The target is an SCP2 sterol-binding domain-containing protein from Brevibacillus: MSEVEIALSKFIANTNSKPCEIAGFNAVYHITLQGKEVGEYEVIFANDRASYQRGFTLDAGCIVELSEADLLKWLNGQLNPAASIITGKLKIQGDMLFSIKLQTLLHTFQI

The starting binder is a 76-residue minibinder: SPSRREKLILALVFVFLQNIELYEMRARRRRLELREAGLAGEAGEAYAEEEDKKDERRMIRDIFRDIRSVLRAYRA

This is the structural model for those sequences.
Amino acid sequence: MSEVEIALSKFIANTNSKPCEIAGFNAVYHITLQGKEVGEYEVIFANDRASYQRGFTLDAGCIVELSEADLLKWLNGQLNPAASIITGKLKIQGDMLFSIKLQTLLHTFQI
Amino acid sequence: SPSRREKLILALVFVFLQNIELYEMRARRRRLELREAGLAGEAGEAYAEEEDKKDERRMIRDIFRDIRSVLRAYRA
Repeated sequence: MSEVEIALSKFIANTNSKPCEIAGFNAVYHITLQGKEVGEYEVIFANDRASYQRGFTLDAGCIVELSEADLLKWLNGQLNPAASIITGKLKIQGDMLFSIKLQTLLHTFQI
Repeated sequence: SPSRREKLILALVFVFLQNIELYEMRARRRRLELREAGLAGEAGEAYAEEEDKKDERRMIRDIFRDIRSVLRAYRA
């Protein structure tokens, strides 16, 4: 497993350990990695559970584009999303509320 | 692709919405924990409301801190 996949798996496991935080939340995120290693990840919140997979199979409500290094920082609580939007390191398209929910979950599980 | 000004607006909206959502999550989590401990009720709600006031002050400080960070990145 890649370093990104390890970090995503940890985030998914942490989120599923406290399903009350995602109760009733249904969303699909597309994450596109930039740089030398291109990746496509789909993060799915449905049926009070979170999961991820490689590739895009569903329509997304939120599309996120950043480098692999910045995604690792974000998953590890080391990225400032608002500052990254300003500098162009983080591109977000679609429903802003989905972006806020993702950041809130990341913030909650970075103990 | 968004303009420099559009990025600033998006970042500021993100700051406000993120900090408000964190405040609301803390309030909801506090009440859930009281209920699970069997401490919900009038006294538990009064306690939770006092703790909400502390969290509100924290939220305000965090918003100003985050706004300064956004403006610094915007000017750089």

The site is largely helical, formed by target residues Pro81 to Thr87 and Met96 to Thr108, with Glu21 at one edge. The binder meets it with two helices. All structures and effects described here come from computational prediction and may not reflect real binding. Each variant is compared with the parent sequence, the best design so far.

## Variant 1

Binder Ala11, which contacts target Ala82 and Ile86, changes to Tyr. Arg29, salt-bridged to target Glu21, changes to Thr, and Ala73, against target Ala83 and Ile86, to Leu. The variant is predicted to lose affinity and is dropped. No reliable complex emerges. Tyrosine may be too bulky here, but its effect is not isolated.

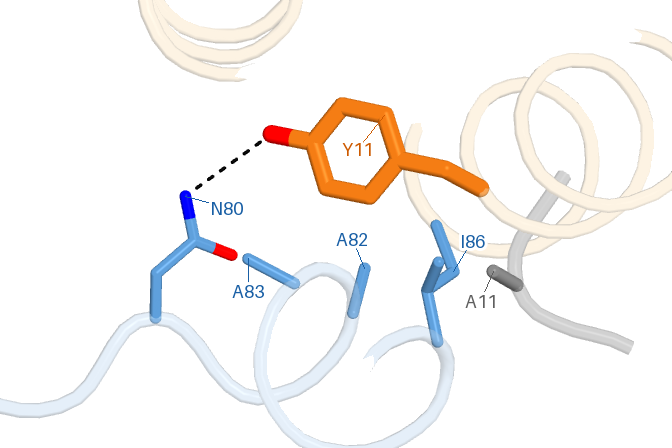
Ala11 to Tyr near target Ala82 and Ile86, with the old side chain gray, the new one orange and target residues blue. Only one of the repeated predictions is pictured each time, with dashes for its possible hydrogen bonds; a bond that most other predictions lack is treated as absent in the text.

## Variant 2

Binder Leu8 changes to Lys, Phe14 to Asn and Gln18 to Glu. Leu8 touches target Ile86, Gln18 touches target Gln103, and Phe14 lies among target Pro81, Met96, Ser99, Ile100 and Gln103. With these changes, the binder is expected to underperform the parent sequence, which is retained. Its placement becomes uncertain, plausibly because polar groups replace hydrophobic packing.

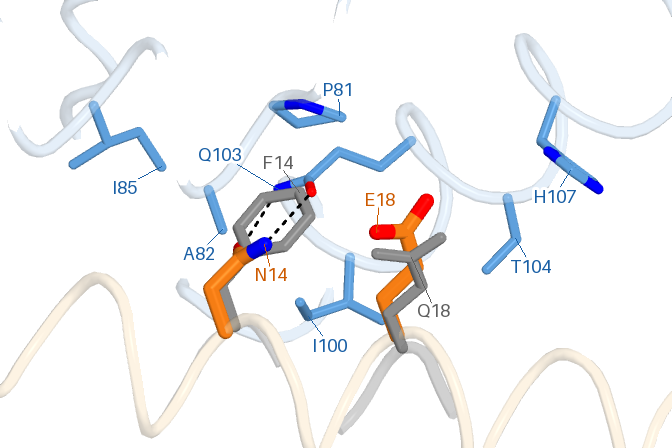
Phe14 to Asn and Gln18 to Glu near target Pro81, Ile100 and Gln103.

## Variant 3

Binder Leu10, resting on target Ile85 and Met96, changes to Thr. The predicted interaction is essentially unaffected, and leucine stays. Threonine keeps both contacts, perhaps through its methyl group.

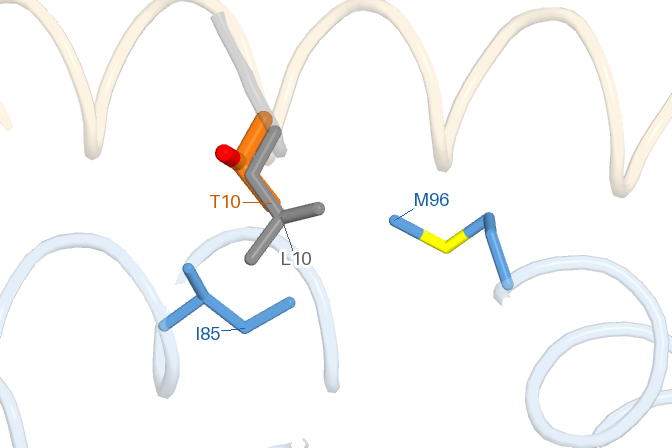
Leu10 to Thr beside target Ile85 and Met96.

## Variant 4

Binder Leu17, which contacts target Ile100, changes to Met. The variant keeps about the same predicted affinity and is not adopted. Methionine also reaches target Leu97, but seems merely an equivalent hydrophobic filler.

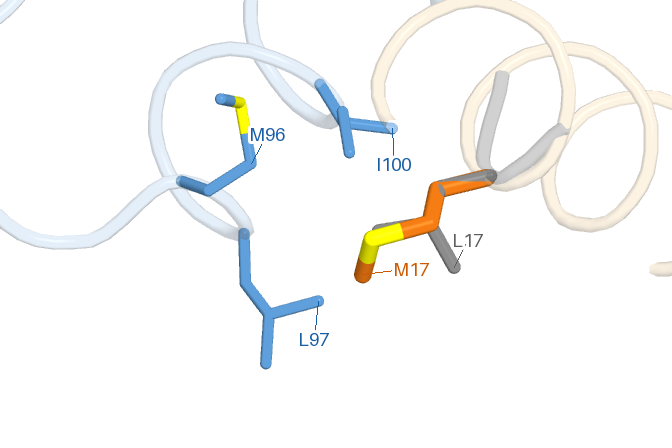
Leu17 to Met beside target Met96, Leu97 and Ile100.

## Variant 5

Binder Ala73, on the second helix against target Ala83 and Ile86, changes to Leu, this time alone. In the model, the binder outbinds the parent sequence and replaces it. Leucine meets the same partners and probably buries more of their nonpolar surface. Elsewhere, binder Ala11 shifts from target Ile86 to Ile85, and binder Val13 reaches target Met96. Binder Val70 leaves target Ile86, and binder Ser69 loses its hydrogen bond to target Asn80.

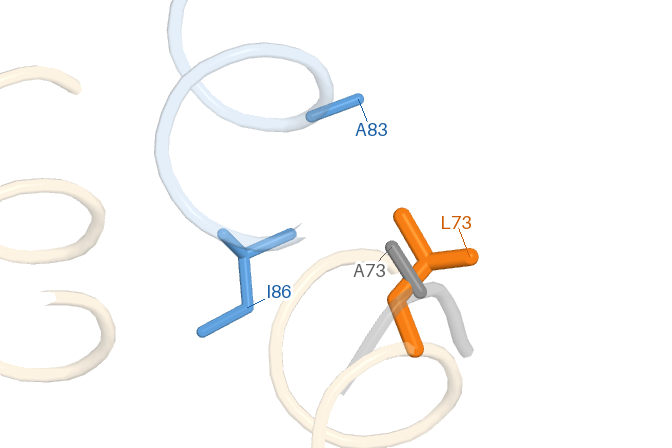
Ala73 to Leu beside target Ala83 and Ile86.

## Variant 6

Binder Glu21, lying against target Ile100 and Thr104, changes to Asp. Computed binding is about the same, so glutamate remains. Aspartate preserves both contacts and adds a hydrogen bond to target Thr104, whose benefit may be offset by the cost of displacing water.

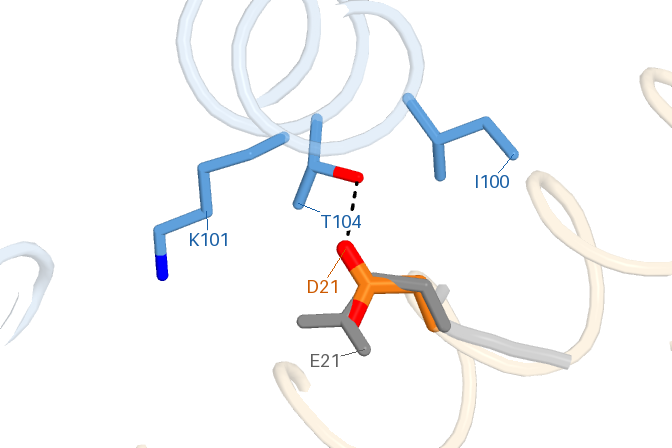
Binder Glu21 to Asp near target Ile100, Lys101 and Thr104.

## Variant 7

Binder Val15, which only grazes target Ala82, changes to Leu. The variant loses predicted affinity and is set aside. Leucine makes fuller contact with that alanine, so the contacts do not explain the loss.

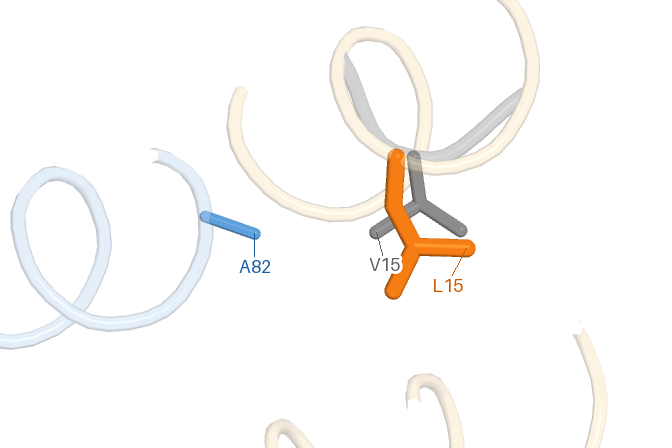
Val15 to Leu beside target Ala82.

## Variant 8

Binder Leu8, on target Ile86, changes to Met, and Leu10, on target Met96, to Ser. Arg29, now only brushing target Glu21 and Thr108, changes to Gln. The binder is predicted to fall behind the parent sequence, which stands. Met8 keeps its contact, but Ser10 scarcely reaches the target and Gln29 has no stable partner. Lost packing may outweigh a new salt bridge from binder Arg28 to target Glu21.

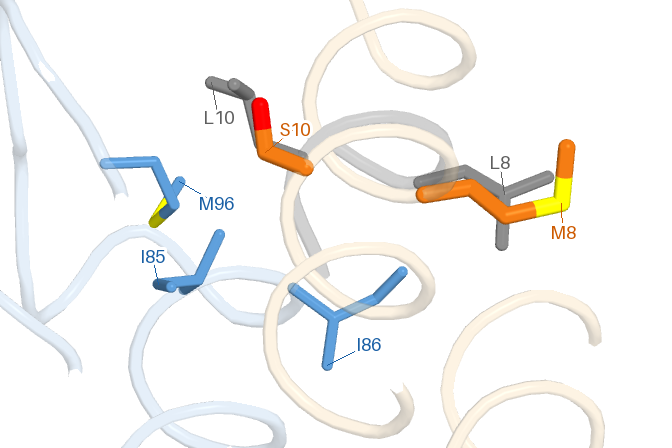
Leu10 to Ser and Leu8 to Met near target Ile85, Ile86 and Met96.

## Variant 9

Binder Leu10, on target Met96, changes to Phe, and Tyr74, on target Ile86, to Val. Phe14, whose contacts now include target Ile85 and Ile92, changes to Ser. The modelled interaction is strongly disfavoured, and the variant is dropped. No dependable binding mode is found. Removing the extensively packed Phe14 ring is a likely cause, though not separately tested.

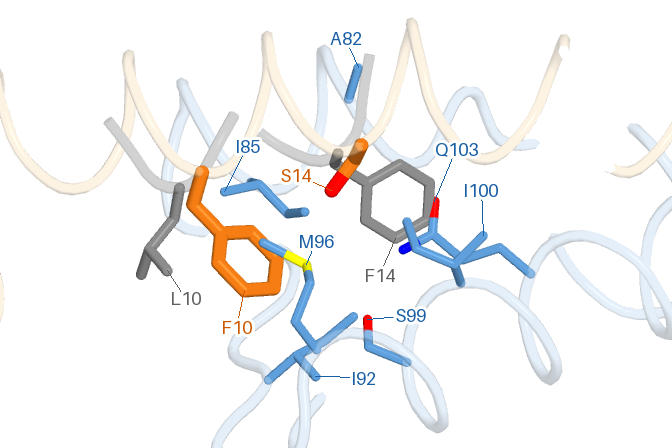
Phe14 to Ser and Leu10 to Phe near target Ile85, Ile92, Met96 and Ile100.

## Variant 10

Binder Leu10, on target Met96, again changes to Phe. Met25, on target Thr104, also changes to Phe, and Ser69, without a lasting contact, to Val. The variant gains greatly in predicted affinity and becomes the parent sequence.

Phe10 spans target Ile85, Ile92 and Met96, Phe25 covers target Glu21, Thr104 and Thr108, and Val69 just brushes target Asn80 and Ala83. Binder Arg29, Leu32 and Val70 gain packing against target Glu21, Cys20 and Ile86, respectively. The two rings plausibly bury more surface, but no single change can be credited.

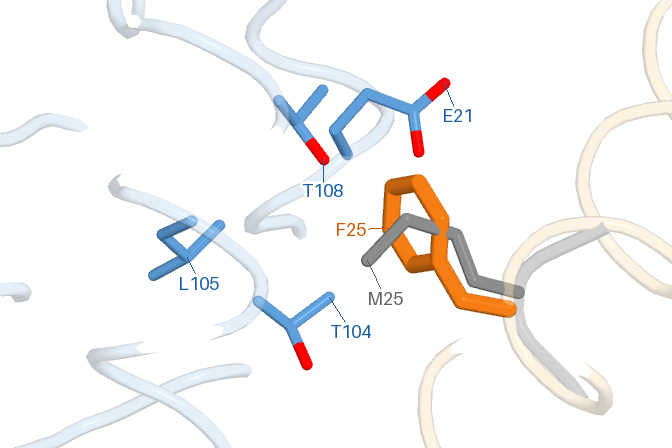
Met25 to Phe near target Glu21, Thr104 and Thr108.

## Variant 11

Binder Lys7, on target Ile86, changes to Met, and Leu22, on target His107, to Thr. Val69, lightly touching target Asn80 and Ala83, changes to Gln. The binder is expected to underperform the parent sequence and is not kept. Met7 holds its contact and Gln69 remains peripheral, but Thr22 disengages. Binder Arg29 and Leu32 also lose packing, suggesting that this end of the helix loosens.

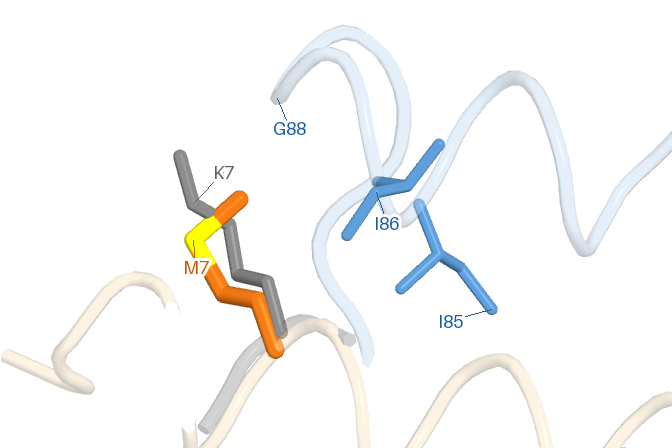
Lys7 to Met near target Ile85, Ile86 and Gly88.

## Variant 12

Binder Ala11, against target Ala82 and Ile85, changes to Met. Interaction is predicted to be strongly disfavoured, so alanine stays. The binder can no longer be placed reliably. The helix probably approaches the target too closely here to admit a long side chain.

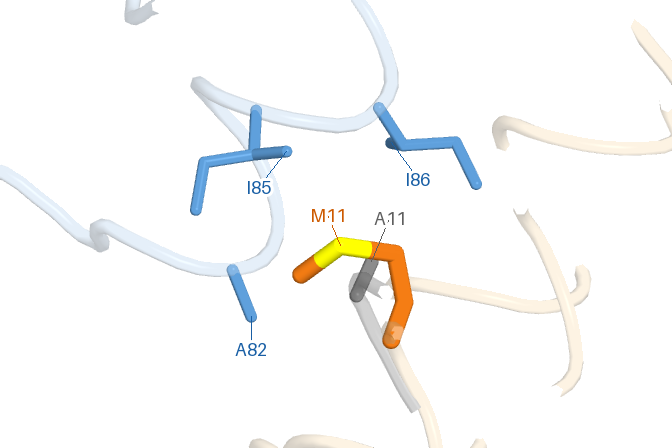
Ala11 to Met beside target Ala82, Ile85 and Ile86.

## Variant 13

Binder Leu17, now touching target Met96 and Ile100, changes to Val. The variant loses computed affinity and is discarded. Valine reaches only Ile100, while binder Phe14 loses target Met96 and binder Ala11 loses target Ile85. Since methionine is tolerated, the position seems to need a longer reach than valine offers.

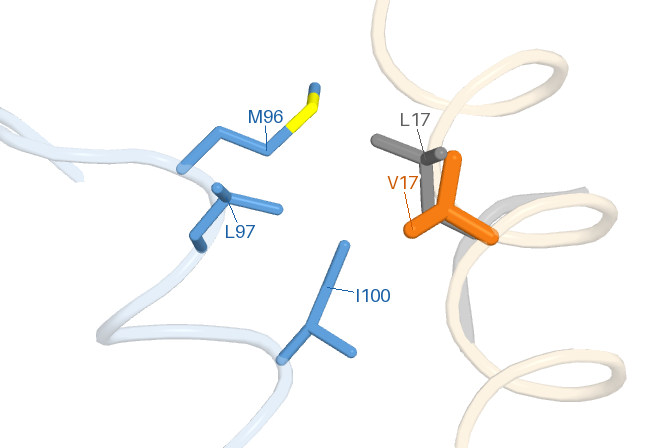
Leu17 to Val beside target Met96, Leu97 and Ile100.

## Variant 14

Binder Phe10, against target Ile85, Ile92 and Met96, changes to Tyr. In the prediction, the binder roughly matches the parent sequence, which is retained. Tyrosine gives up the Ile92 contact and hydrogen-bonds to target Ser99, apparently an even exchange.

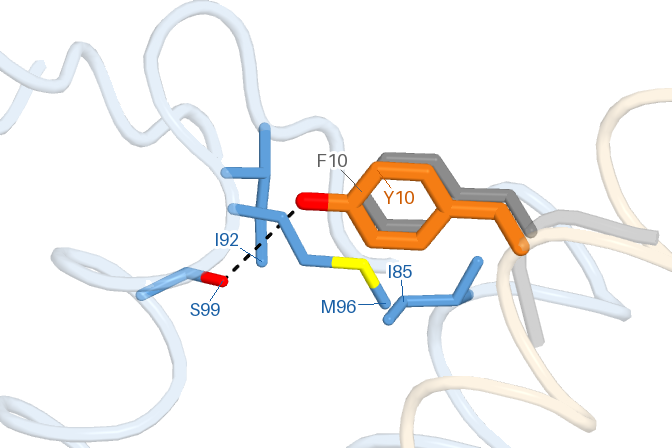
Phe10 to Tyr among target Ile85, Ile92, Met96 and Ser99.

## Variant 15

Binder Lys7, on target Ile86, and Ala11, on target Ala82 and Ile85, both change to Leu. Arg29, paired with target Glu21 but near the like charge of target Lys18, changes to Glu. Predicted binding is strongly disfavoured, and the variant is dropped.

Glu29 pairs with target Lys18, and other salt bridges form. Leu11 adds target Ile86, but Leu7 only skims target Ile85. Binder Leu8 loses target Ile86, and binder Phe10 loses target Ile85 and Ile92. Bulk at position 11 may wedge the helix away, consistent with the methionine result.

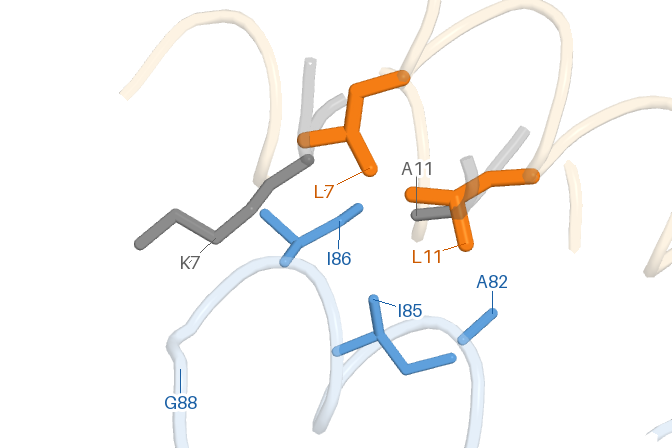
Ala11 to Leu and Lys7 to Leu near target Ala82, Ile85 and Ile86.

## Variant 16

Binder Leu73, now contacting target Ala83, Ile86 and Thr87, reverts to Ala. The variant is predicted to lose affinity, so leucine stays. Alanine touches only Ile86, and binder Ala11 and Phe14 lose target Ile85. Leucine thus seems both to cover this patch and to help seat the first helix.

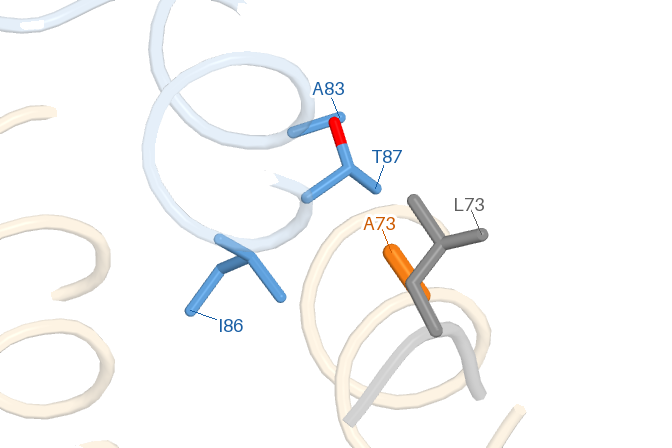
Leu73 to Ala beside target Ala83, Ile86 and Thr87.

## Variant 17

Binder Phe10, on target Ile85, Ile92 and Met96, changes to Glu. Leu17, on target Met96 and Ile100, changes to Met, and Gln18, on target Gln103, to Leu. The binder is expected to fall far short of the parent sequence and is not kept. Met17 and Leu18 extend their contacts, but Glu10 hardly meets the target, and binder Val13 and Phe25 also lose packing. A charge facing a nonpolar patch is a plausible cause, though not isolated.

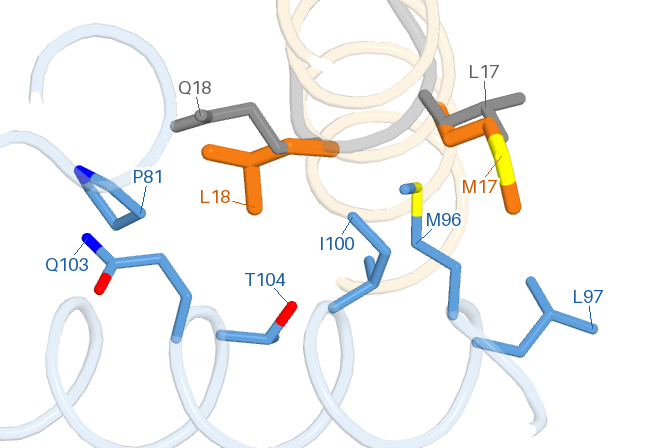
Leu17 to Met and Gln18 to Leu near target Leu97, Ile100 and Gln103.

## What the target favours

The best design is variant 10, which carries Leu10 to Phe, Met25 to Phe, Ser69 to Val and Ala73 to Leu. It has a confidently modelled interface and is predicted to bind far better than the starting binder: SPSRREKLIFALVFVFLQNIELYEFRARRRRLELREAGLAGEAGEAYAEEEDKKDERRMIRDIFRDIRVVLRLYRA

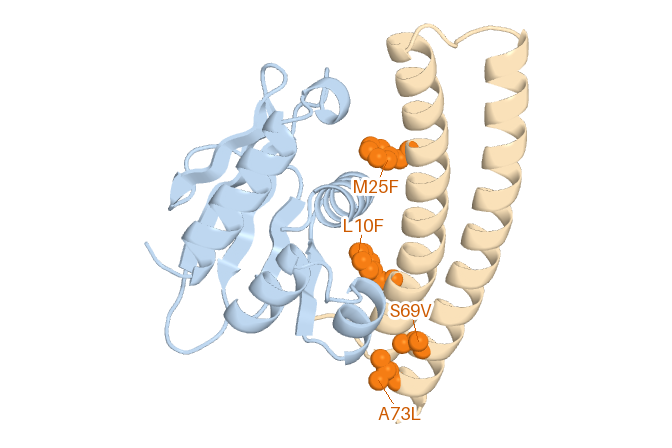
The final complex, with the target pale blue, the binder pale orange and side chains that differ from the start as orange spheres.

The predictions favour hydrophobic packing matched to the available space. On the binder's first helix, Phe14 sits centrally among target Pro81, Ile85, Met96 and Ile100, flanked by Phe or Tyr at position 10 and Leu or Met at 17. Further along, Leu22 meets target His107, and Phe25 covers target Thr104 and Thr108, although neither is tested alone. On the second helix, Leu73 is preferred to alanine over target Ala83, Ile86 and Thr87, with Val70 and Tyr74 also contacting target Ile86.

The predictions argue against enlarging binder Ala11 or Val15 and against shortening Leu17 or Leu73. Less certainly, since these changes come in combination, they disfavour small polar residues at binder position 14 and an acidic one at 10. Added hydrogen bonds bring no clear predicted gain, and new salt bridges do not appear to compensate for lost packing.